The target is a SpoIIAA-like protein from Sphingomonadaceae.

Target sequence: MQPGAYRKRYPIMIDYRTDSHGIVEFTIDGPITKPEYDRIVAEIDAAIERFGKLRMIEIVKDIGAIDSAIWWPDLKWAATHMKHIARCAVVTDKGWIGAITRAAAAVLPAEIRVFSLPDVAEARAWVRE

Starting binder: NFDLFKEFVSLFEEVLELVEEGEYGERLEEVVDRLEEVAEELFSIFRTAFRRIVREYAGEEDGEEIREALRRFYNRFFGMVARLISEVRRRLNQ

This is the structural model for those sequences.
Amino acid sequence: MQPGAYRKRYPIMIDYRTDSHGIVEFTIDGPITKPEYDRIVAEIDAAIERFGKLRMIEIVKDIGAIDSAIWWPDLKWAATHMKHIARCAVVTDKGWIGAITRAAAAVLPAEIRVFSLPDVAEARAWVRE
Amino acid sequence: NFDLFKEFVSLFEEVLELVEEGEYGERLEEVVDRLEEVAEELFSIFRTAFRRIVREYAGEEDGEEIREALRRFYNRFFGMVARLISEVRRRLNQ
């Protein structure tokens, strides 16, 4: 099933996975609503509690409107929890997302790299190093 | 720079809490003053990063799209911060 059902409203567009080694992977394919954001953050927080330190793969195929209610909670989450993220791979063909990600890395403690969608295997290998 | 980012978030949150409680006094003035200092330093870090990234993409097919997206992101985020500081200072002067 393709993520993100084809409805006019914003369906749940995030697919989340984790493994036994503290590697978290999720895919964004469409607009992000506050309830979707909250669900993913809860999963990541639970993984931090379980593993102590995470490595992340964030795949962004399409990102539509971002709910304005997410901006501040996301900054707060980053300030309190990014120390628990050792590596974050952002996998996207959206050049502007990659550029903003690289800029954000200037103030975040994790090693952050941007990969194109065809290079997801490289991203998965890099976070595991 | 992560410590600077954390301080920014903490100060911003305290400003919001004091405003919500209606505590327009000496503490709010102190926190807003510090927030402005920290925000300027944080903005400087982002401006430097954005200039580097724009330069790296100069001449690329989507270089102008990337530059515009970074400009829009910067203006939206820092505009929000500037508006909060300005509004708080206006109320402190009443």

All structures and changes in binding described here are computed predictions, and none has been checked by measurement.

What happens when the binder receives F2M, I45P and F73A? Its Phe2 rests against target Ala79, Met82, Val107, Leu108 and Pro109, its Ile45 grazes target Ala106 and Val107, and its Phe73 meets target Ile100. The mutant ranks far lower than the starting design, which remains the working design. No reliable complex emerges. Proline probably disrupts the binder's second helix, though the loss of two aromatic rings could matter as much.

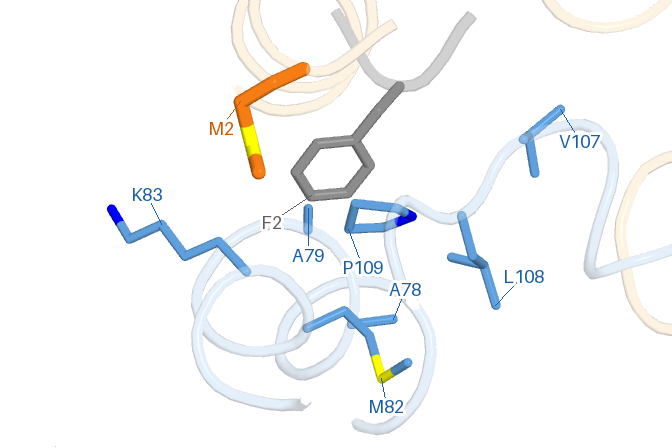
F2M laid onto the earlier pose near target Met82, Val107 and Pro109, with the old side chain gray, the new one orange and target residues blue. Here and below, any dashes link polar atoms that lie close in one sampled model; a bond that most other predictions lack is treated as absent in the text.

How does F2W fare together with K6M? Binder Phe2 and Lys6 both lie against target Ala79, with Phe2 also reaching Met82 and Val107 to Pro109. The pair is predicted to be harmful and is dropped. Trp2 picks up target Ala78 but leaves Val107, while Met6 stays on Ala79. These small shifts do not reveal which replacement is responsible.

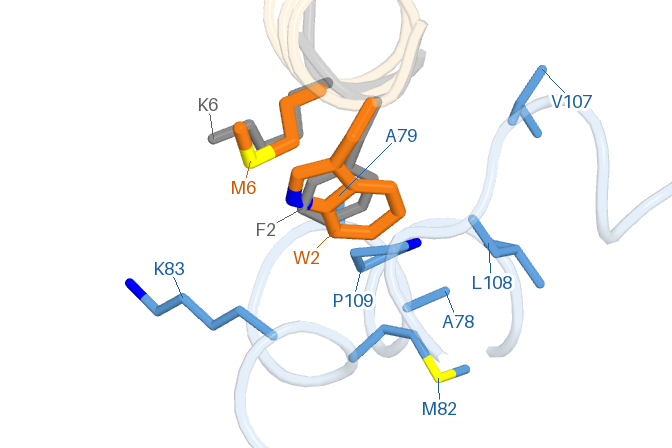
F2W and K6M with target Ala78, Ala79, Met82 and Pro109.

What do F12W, D62Q and R76L do? Binder Phe12 sits on target Trp72, Asp62 skims target Gly95, and Arg76 brushes target Ser68 and Trp71. The set is predicted to be harmless, but brings no gain and is not adopted. Trp12 reaches both target Trp71 and Trp72, Gln62 stays marginal, and Leu76 has no lasting contact. A larger ring here apparently need not mean a better interface.

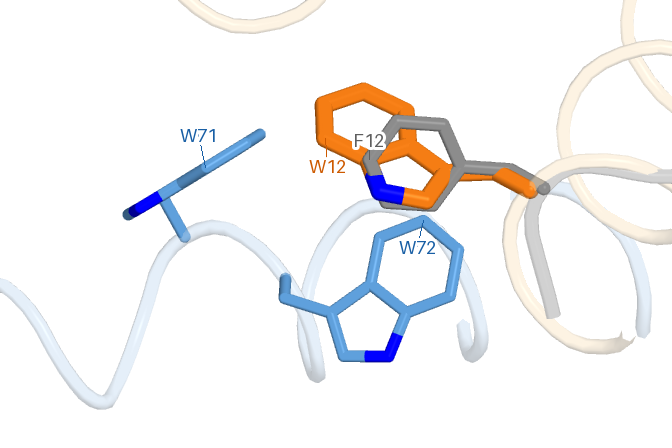
F12W beside target Trp71 and Trp72.

What follows from F2D, I45V and F77A? Binder Phe2 covers the nonpolar patch around target Met82 and Leu108, Ile45 lies at its edge, and Phe77 touches target Leu75. This mutant ranks far lower. Val45 settles on target Ala106 and Val107, but Asp2 retains only Pro109 and Ala77 loses contact. Binder Phe5 shifts from target Leu75 and Ala78 toward Pro109, and binder Lys6 leaves Ala79. A small charged group is probably poor cover for this patch, and the first helix seems to slip.

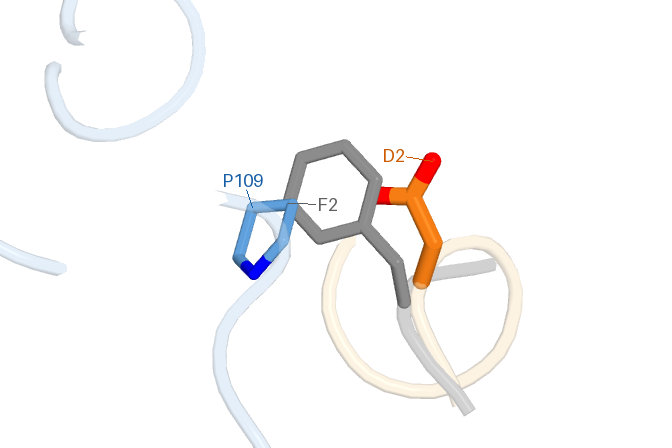
F2D near target Pro109, with the old binder laid onto the new pose.

How does the second helix respond to A49E and F50H? Binder Ala49 only just reaches target Ala103 and Ala106, while Phe50 leans on Ala103. Together the replacements are predicted to be harmful. Glu49 gains a firmer contact with Ala106, but His50 no longer holds Ala103. The more polar ring may be the cost, although it is not tested alone.

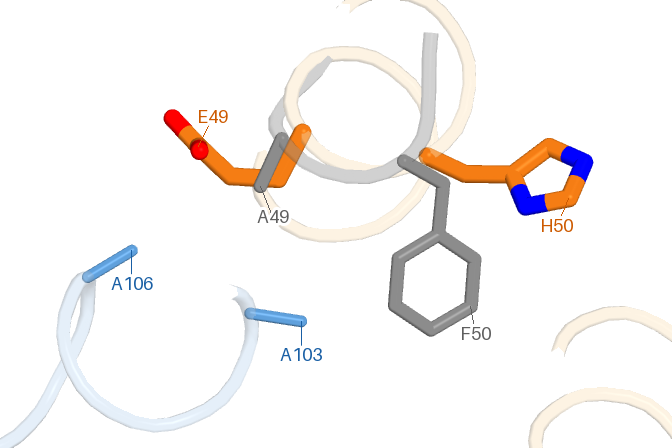
A49E and F50H facing target Ala103 and Ala106.

What is the effect of N1E with R76E? Binder Asn1 hydrogen-bonds to the backbone of target Ala106 and touches Val107, and Arg76 lies loosely by target Ser68 and Trp71. The mutant ranks lower. Glu1 keeps Val107 but loses the hydrogen bond, and Glu76 makes no stable contact. Unlike asparagine, a charged glutamate side chain cannot donate a hydrogen bond, which may explain part of the decline.

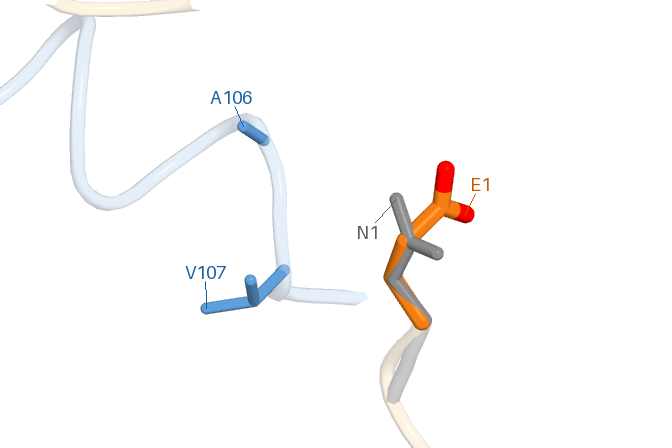
N1E next to target Ala106 and Val107.

And if the replacements are N1F and R52Q? Binder Asn1 again starts with its hydrogen bond to target Ala106, while Arg52 scarcely meets target Arg102. The combination is predicted to be very harmful, and no trustworthy binding mode is found. Since Arg52 contributes little direct contact, the loss of the small polar residue at position 1 is the likelier cause.

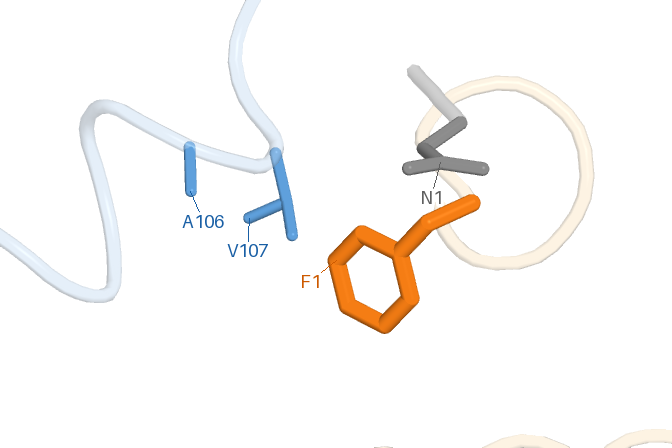
N1F with target Ala106 and Val107.

Where do F2L, E13A and F46Y leave the design? Binder Phe2 fills the patch by target Leu108, Glu13 forms a salt bridge with target Lys76, and Phe46 lies over target Ala103 and Val107. They leave it ranked far lower, without a dependable pose. A ring and a charge disappear while a hydroxyl approaches nonpolar surface, and any of these could contribute.

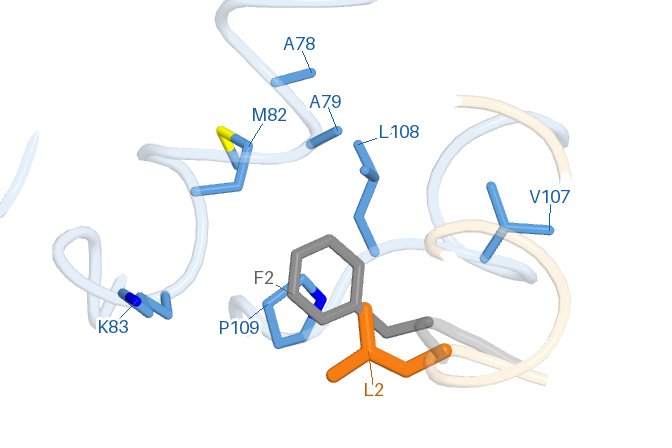
F2L laid onto the earlier pose, near target Ala79, Met82 and Leu108.

What comes of N1D, F5P and E13R? Binder Asn1 bonds to target Ala106, Phe5 spans target Leu75, Ala78, Ala79 and Val107, and Glu13 pairs with target Lys76. The prediction is strongly harmful, and the complex cannot be placed with confidence. Proline removes a central ring and probably distorts the first helix, while Arg13 would bring a positive charge toward Lys76.

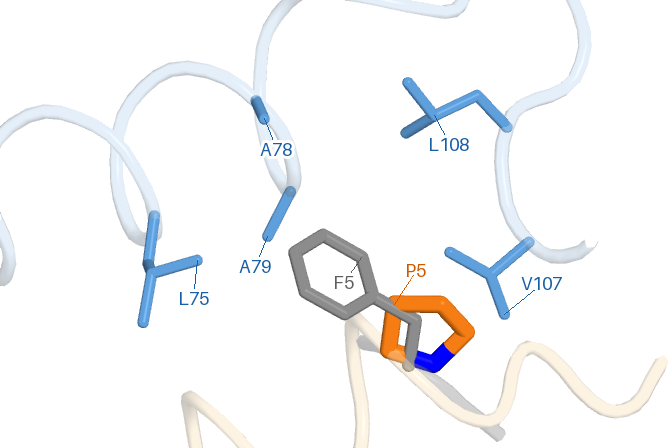
F5P laid onto the earlier pose, near target Leu75, Ala78, Ala79 and Val107.

How do I45A and R76Q turn out? Binder Ile45 makes only glancing contact with target Ala106 and Val107, as does Arg76 with target Ser68 and Trp71. The mutant ranks far lower and yields no convincing complex. Such faint contacts do not explain so large a loss. Ile45 may help support the binder's own helices.

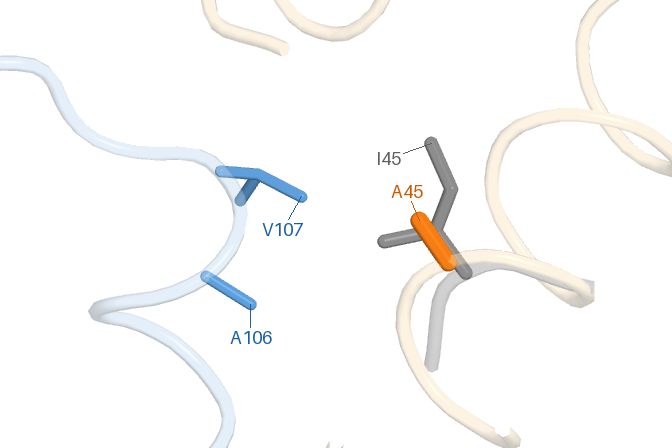
I45A close to target Ala106 and Val107.

What changes with F12M, L16R and F78R? Binder Phe12 rests on target Trp72, Leu16 hardly reaches that ring, and Phe78 has no regular target contact. These replacements are predicted to be helpful, and all three enter the working design. Met12 and Arg16 both lie against Trp72, and binder Glu13 now touches it and hydrogen-bonds to it. Arg78 stays off the interface. Flexible methionine and arginine, whose charged end can stack on aromatic rings, plausibly enclose the tryptophan better, though the credit cannot be divided.

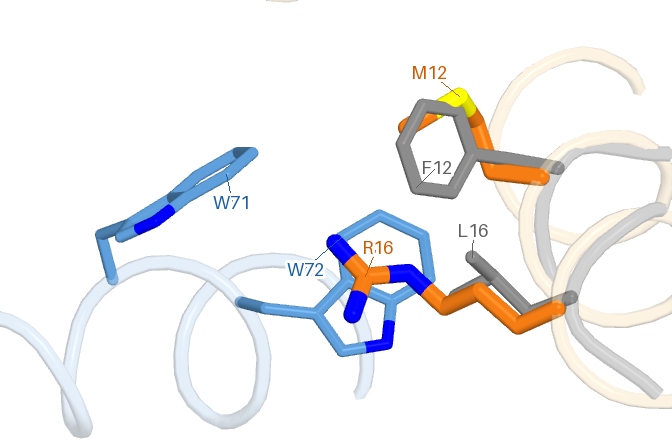
F12M and L16R with target Trp71 and Trp72.

How does this new working design take L42V, L70I and F73N? Binder Leu42 touches target Val107, Leu70 covers target Ala99 and Ile100, and Phe73 also meets Ile100. The mutant ranks far lower. Val42 falls out of contact and Ile70 keeps only Ala99, while Asn73 and now binder Phe50 lie on Ile100. Shorter reach and a polar amide probably suit this hydrophobic surface poorly.

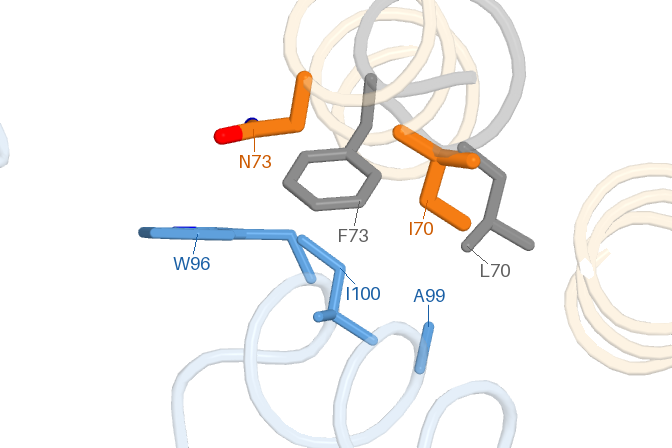
F73N and L70I opposite target Trp96, Ala99 and Ile100.

What about F2L, E13K and D62Q? Binder Phe2 contacts target Ala79 and Val107 to Pro109, Glu13 engages target Trp72 and Lys76, and Asp62 skims target Gly95. The set is predicted to be very harmful, with no credible pose. D62Q appeared in a harmless mutant, so suspicion falls on the lost ring at position 2 and the reversed charge facing Lys76.

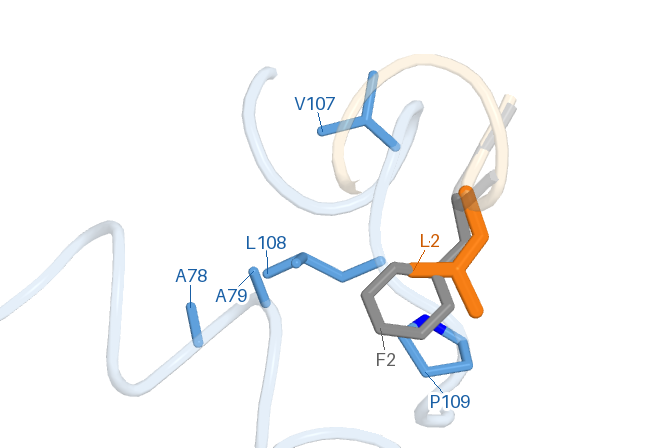
F2L laid onto the earlier pose, beside target Ala79, Val107, Leu108 and Pro109.

What results from F2W, F46Y and D62E? Binder Phe2 and Phe46 both touch target Val107, with Phe2 extending to Ala79, Leu108 and Pro109, and Asp62 is barely within reach of target Gly95. This mutant ranks lower. Trp2 trades Val107 for Met82, while Tyr46 and Glu62 keep their predecessors' contacts. The tyrosine hydroxyl may be unwelcome, but the contacts do not settle the cause.

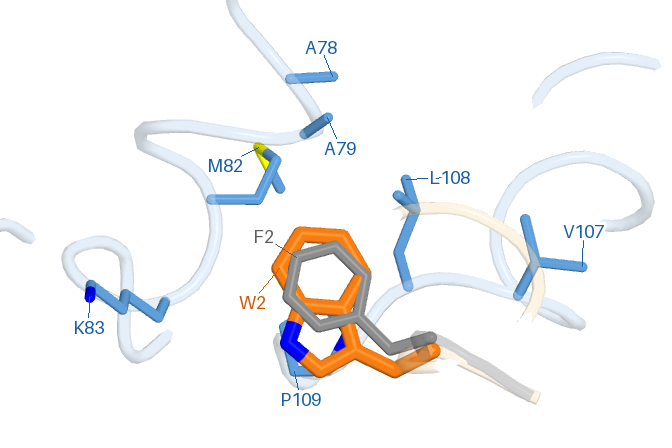
F2W among target Ala79, Met82, Leu108 and Pro109.

And F2W with A49E and F77H? Binder Phe2 occupies the same patch, Ala49 now sits on target Ala103, and Phe77 lacks a consistent target contact. The mutant ranks higher and becomes the working design. Trp2 again trades target Val107 for Met82, Glu49 reaches Ala103 and Ala106, and His77 lies against target Trp71 and hydrogen-bonds to it. F2W and A49E have each appeared in lower-ranking mutants, so their partners seem to matter. Histidine, offering both a ring and a polar nitrogen, is a plausible but unproven source of the gain.

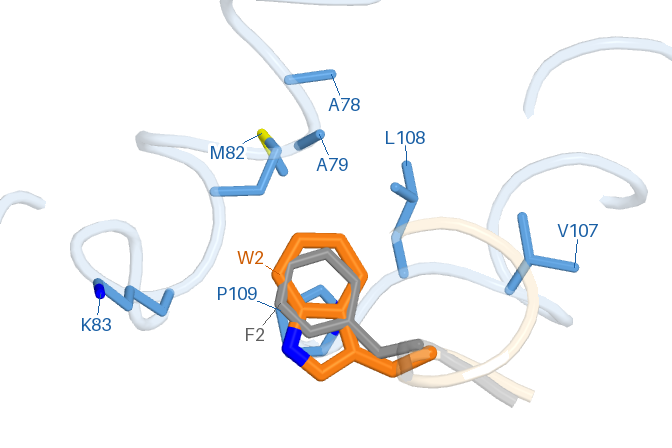
F2W with target Ala78, Ala79, Met82, Lys83 and Pro109.

What do F5M, D62N and L70M bring? Binder Phe5 bridges target Leu75, Ala78, Ala79, Val107 and Leu108, Asp62 grazes target Gly95, and Leu70 covers target Ala99 and Ile100. They are predicted to be very harmful. Met5 retains only Leu75 and Val107, Met70 only Ala99, and Asn62 nothing steady. Binder Phe46 also leaves target Ala103, although binder Glu13 regains target Lys76. Shape seems to count as well as hydrophobicity, since slender methionine covers less at both sites.

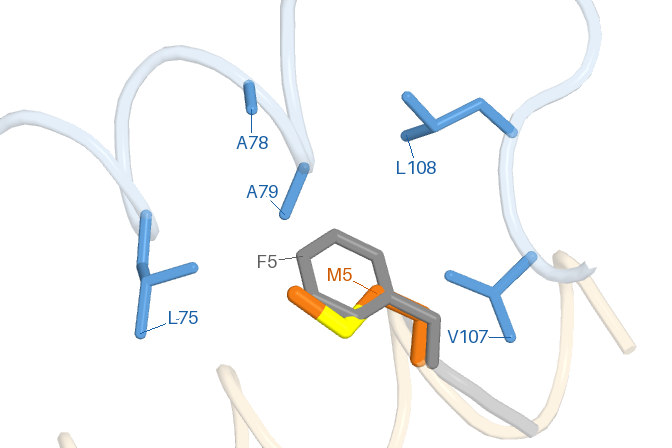
F5M against target Leu75, Ala78, Ala79, Val107 and Leu108.

How do E13D, F43L and I66V compare with the working design? Binder Glu13 touches target Trp72, Phe43 has no persistent target contact, and Ile66 lies on target Gly95. The mutant ranks about level, and the working design is unchanged. Asp13 keeps Trp72 and forms a salt bridge with target Lys76, Leu43 stays clear, and Val66 still meets Gly95. These conservative replacements seem to preserve what matters, and the salt bridge brings no evident net gain.

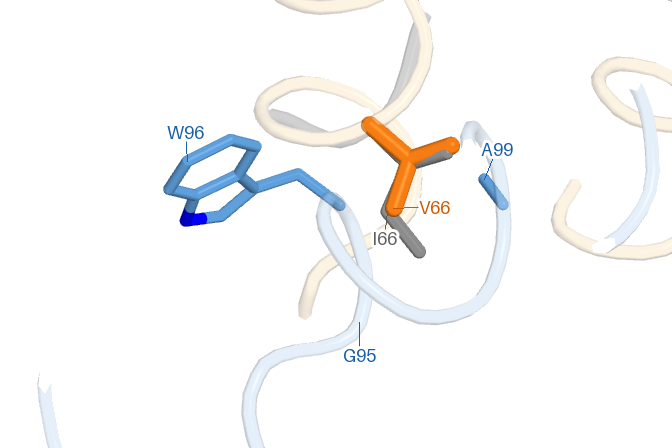
I66V near target Gly95, Trp96 and Ala99.

What is the effect of G63A and V81A? Both Gly63 and Val81 belong to the binder's third helix, and neither holds a steady contact with the target. The pair is predicted to be helpful and joins the working design. The alanines also stay off the target, but binder Glu65 and Ile66 gain target Trp96, and binder Arg76 gains target Trp71. Binder Phe46 and Glu49 lose target Ala103. Alanine favors helices more than glycine or valine does, so the third helix may be steadier or better seated.

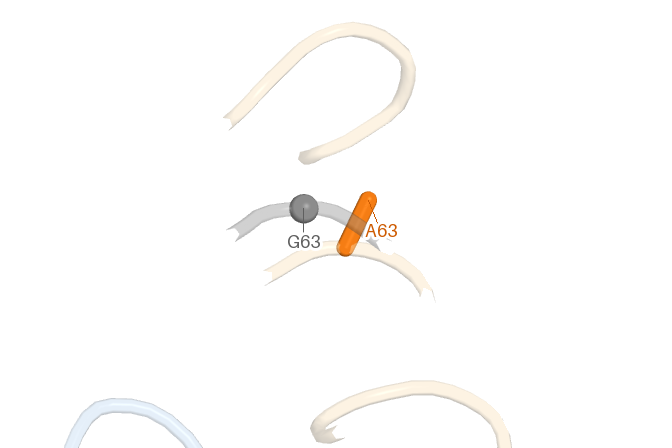
G63A, with no target residue near enough to be drawn.

How do E13D, F46L and E49A fare? Binder Glu13 touches target Trp72, Phe46 target Val107, and Glu49 target Ala106. The mutant ranks lower and is set aside. Asp13 again pairs with target Lys76 and binder Leu42 gains Val107, but Leu46 and Ala49 only skim the target. Because E13D was tolerated earlier, the shortened side chains on the second helix are the likelier cause.

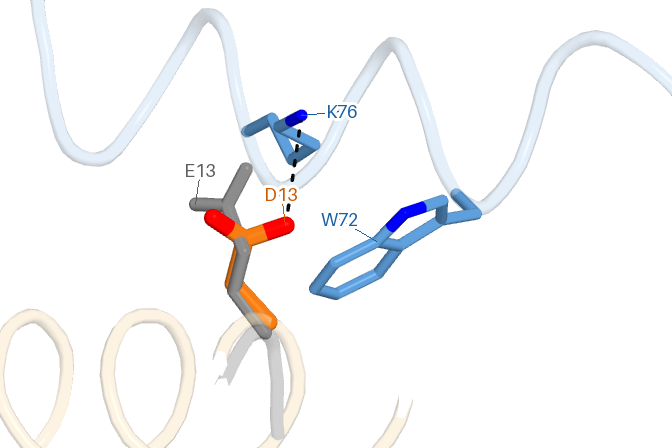
E13D beside target Trp72 and Lys76.

The best design overall carries F2W, F12M, L16R, A49E, G63A, F77H, F78R and V81A. It ranks far higher than the start, and its interface is predicted with confidence.

Final binder: NWDLFKEFVSLMEEVRELVEEGEYGERLEEVVDRLEEVAEELFSIFRTEFRRIVREYAGEEDAEEIREALRRFYNRHRGMAARLISEVRRRLNQ

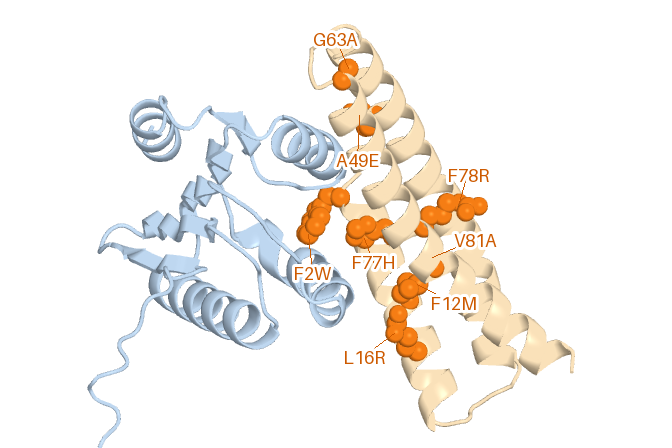
The whole final complex, with the target pale blue, the binder pale orange and side chains that differ from the start shown as orange spheres.

The predictions favor a binder that covers this target's nonpolar helical surface with well-fitted side chains. Large aromatic residues at binder positions 2 and 5 cover the patch from target Leu75 to Met82 and Val107 to Pro109, with Asn1 retained beside them. Binder Val9, Met12, Glu13 and Arg16 surround target Trp72, and position 13 does best when acidic. His77 and Arg76 of the binder meet target Trp71.

Across the rest of the site, the predictions favor binder Phe46 on target Val107, the long Glu49 on Ala106, and Leu70 and Phe73 on Ile100. Binder Ile53 and Tyr57, never varied, contact target Arg102, while binder Glu65, Ile66 and Ala69 line target Trp96, perhaps helped by the alanines at positions 63 and 81.

Most replacements are tested in groups, so the warnings are inferences. The predictions argue against proline within the helices, smaller side chains at binder positions 2, 5, 45 and 46, polar residues at 50 and 73, and a positive charge facing target Lys76.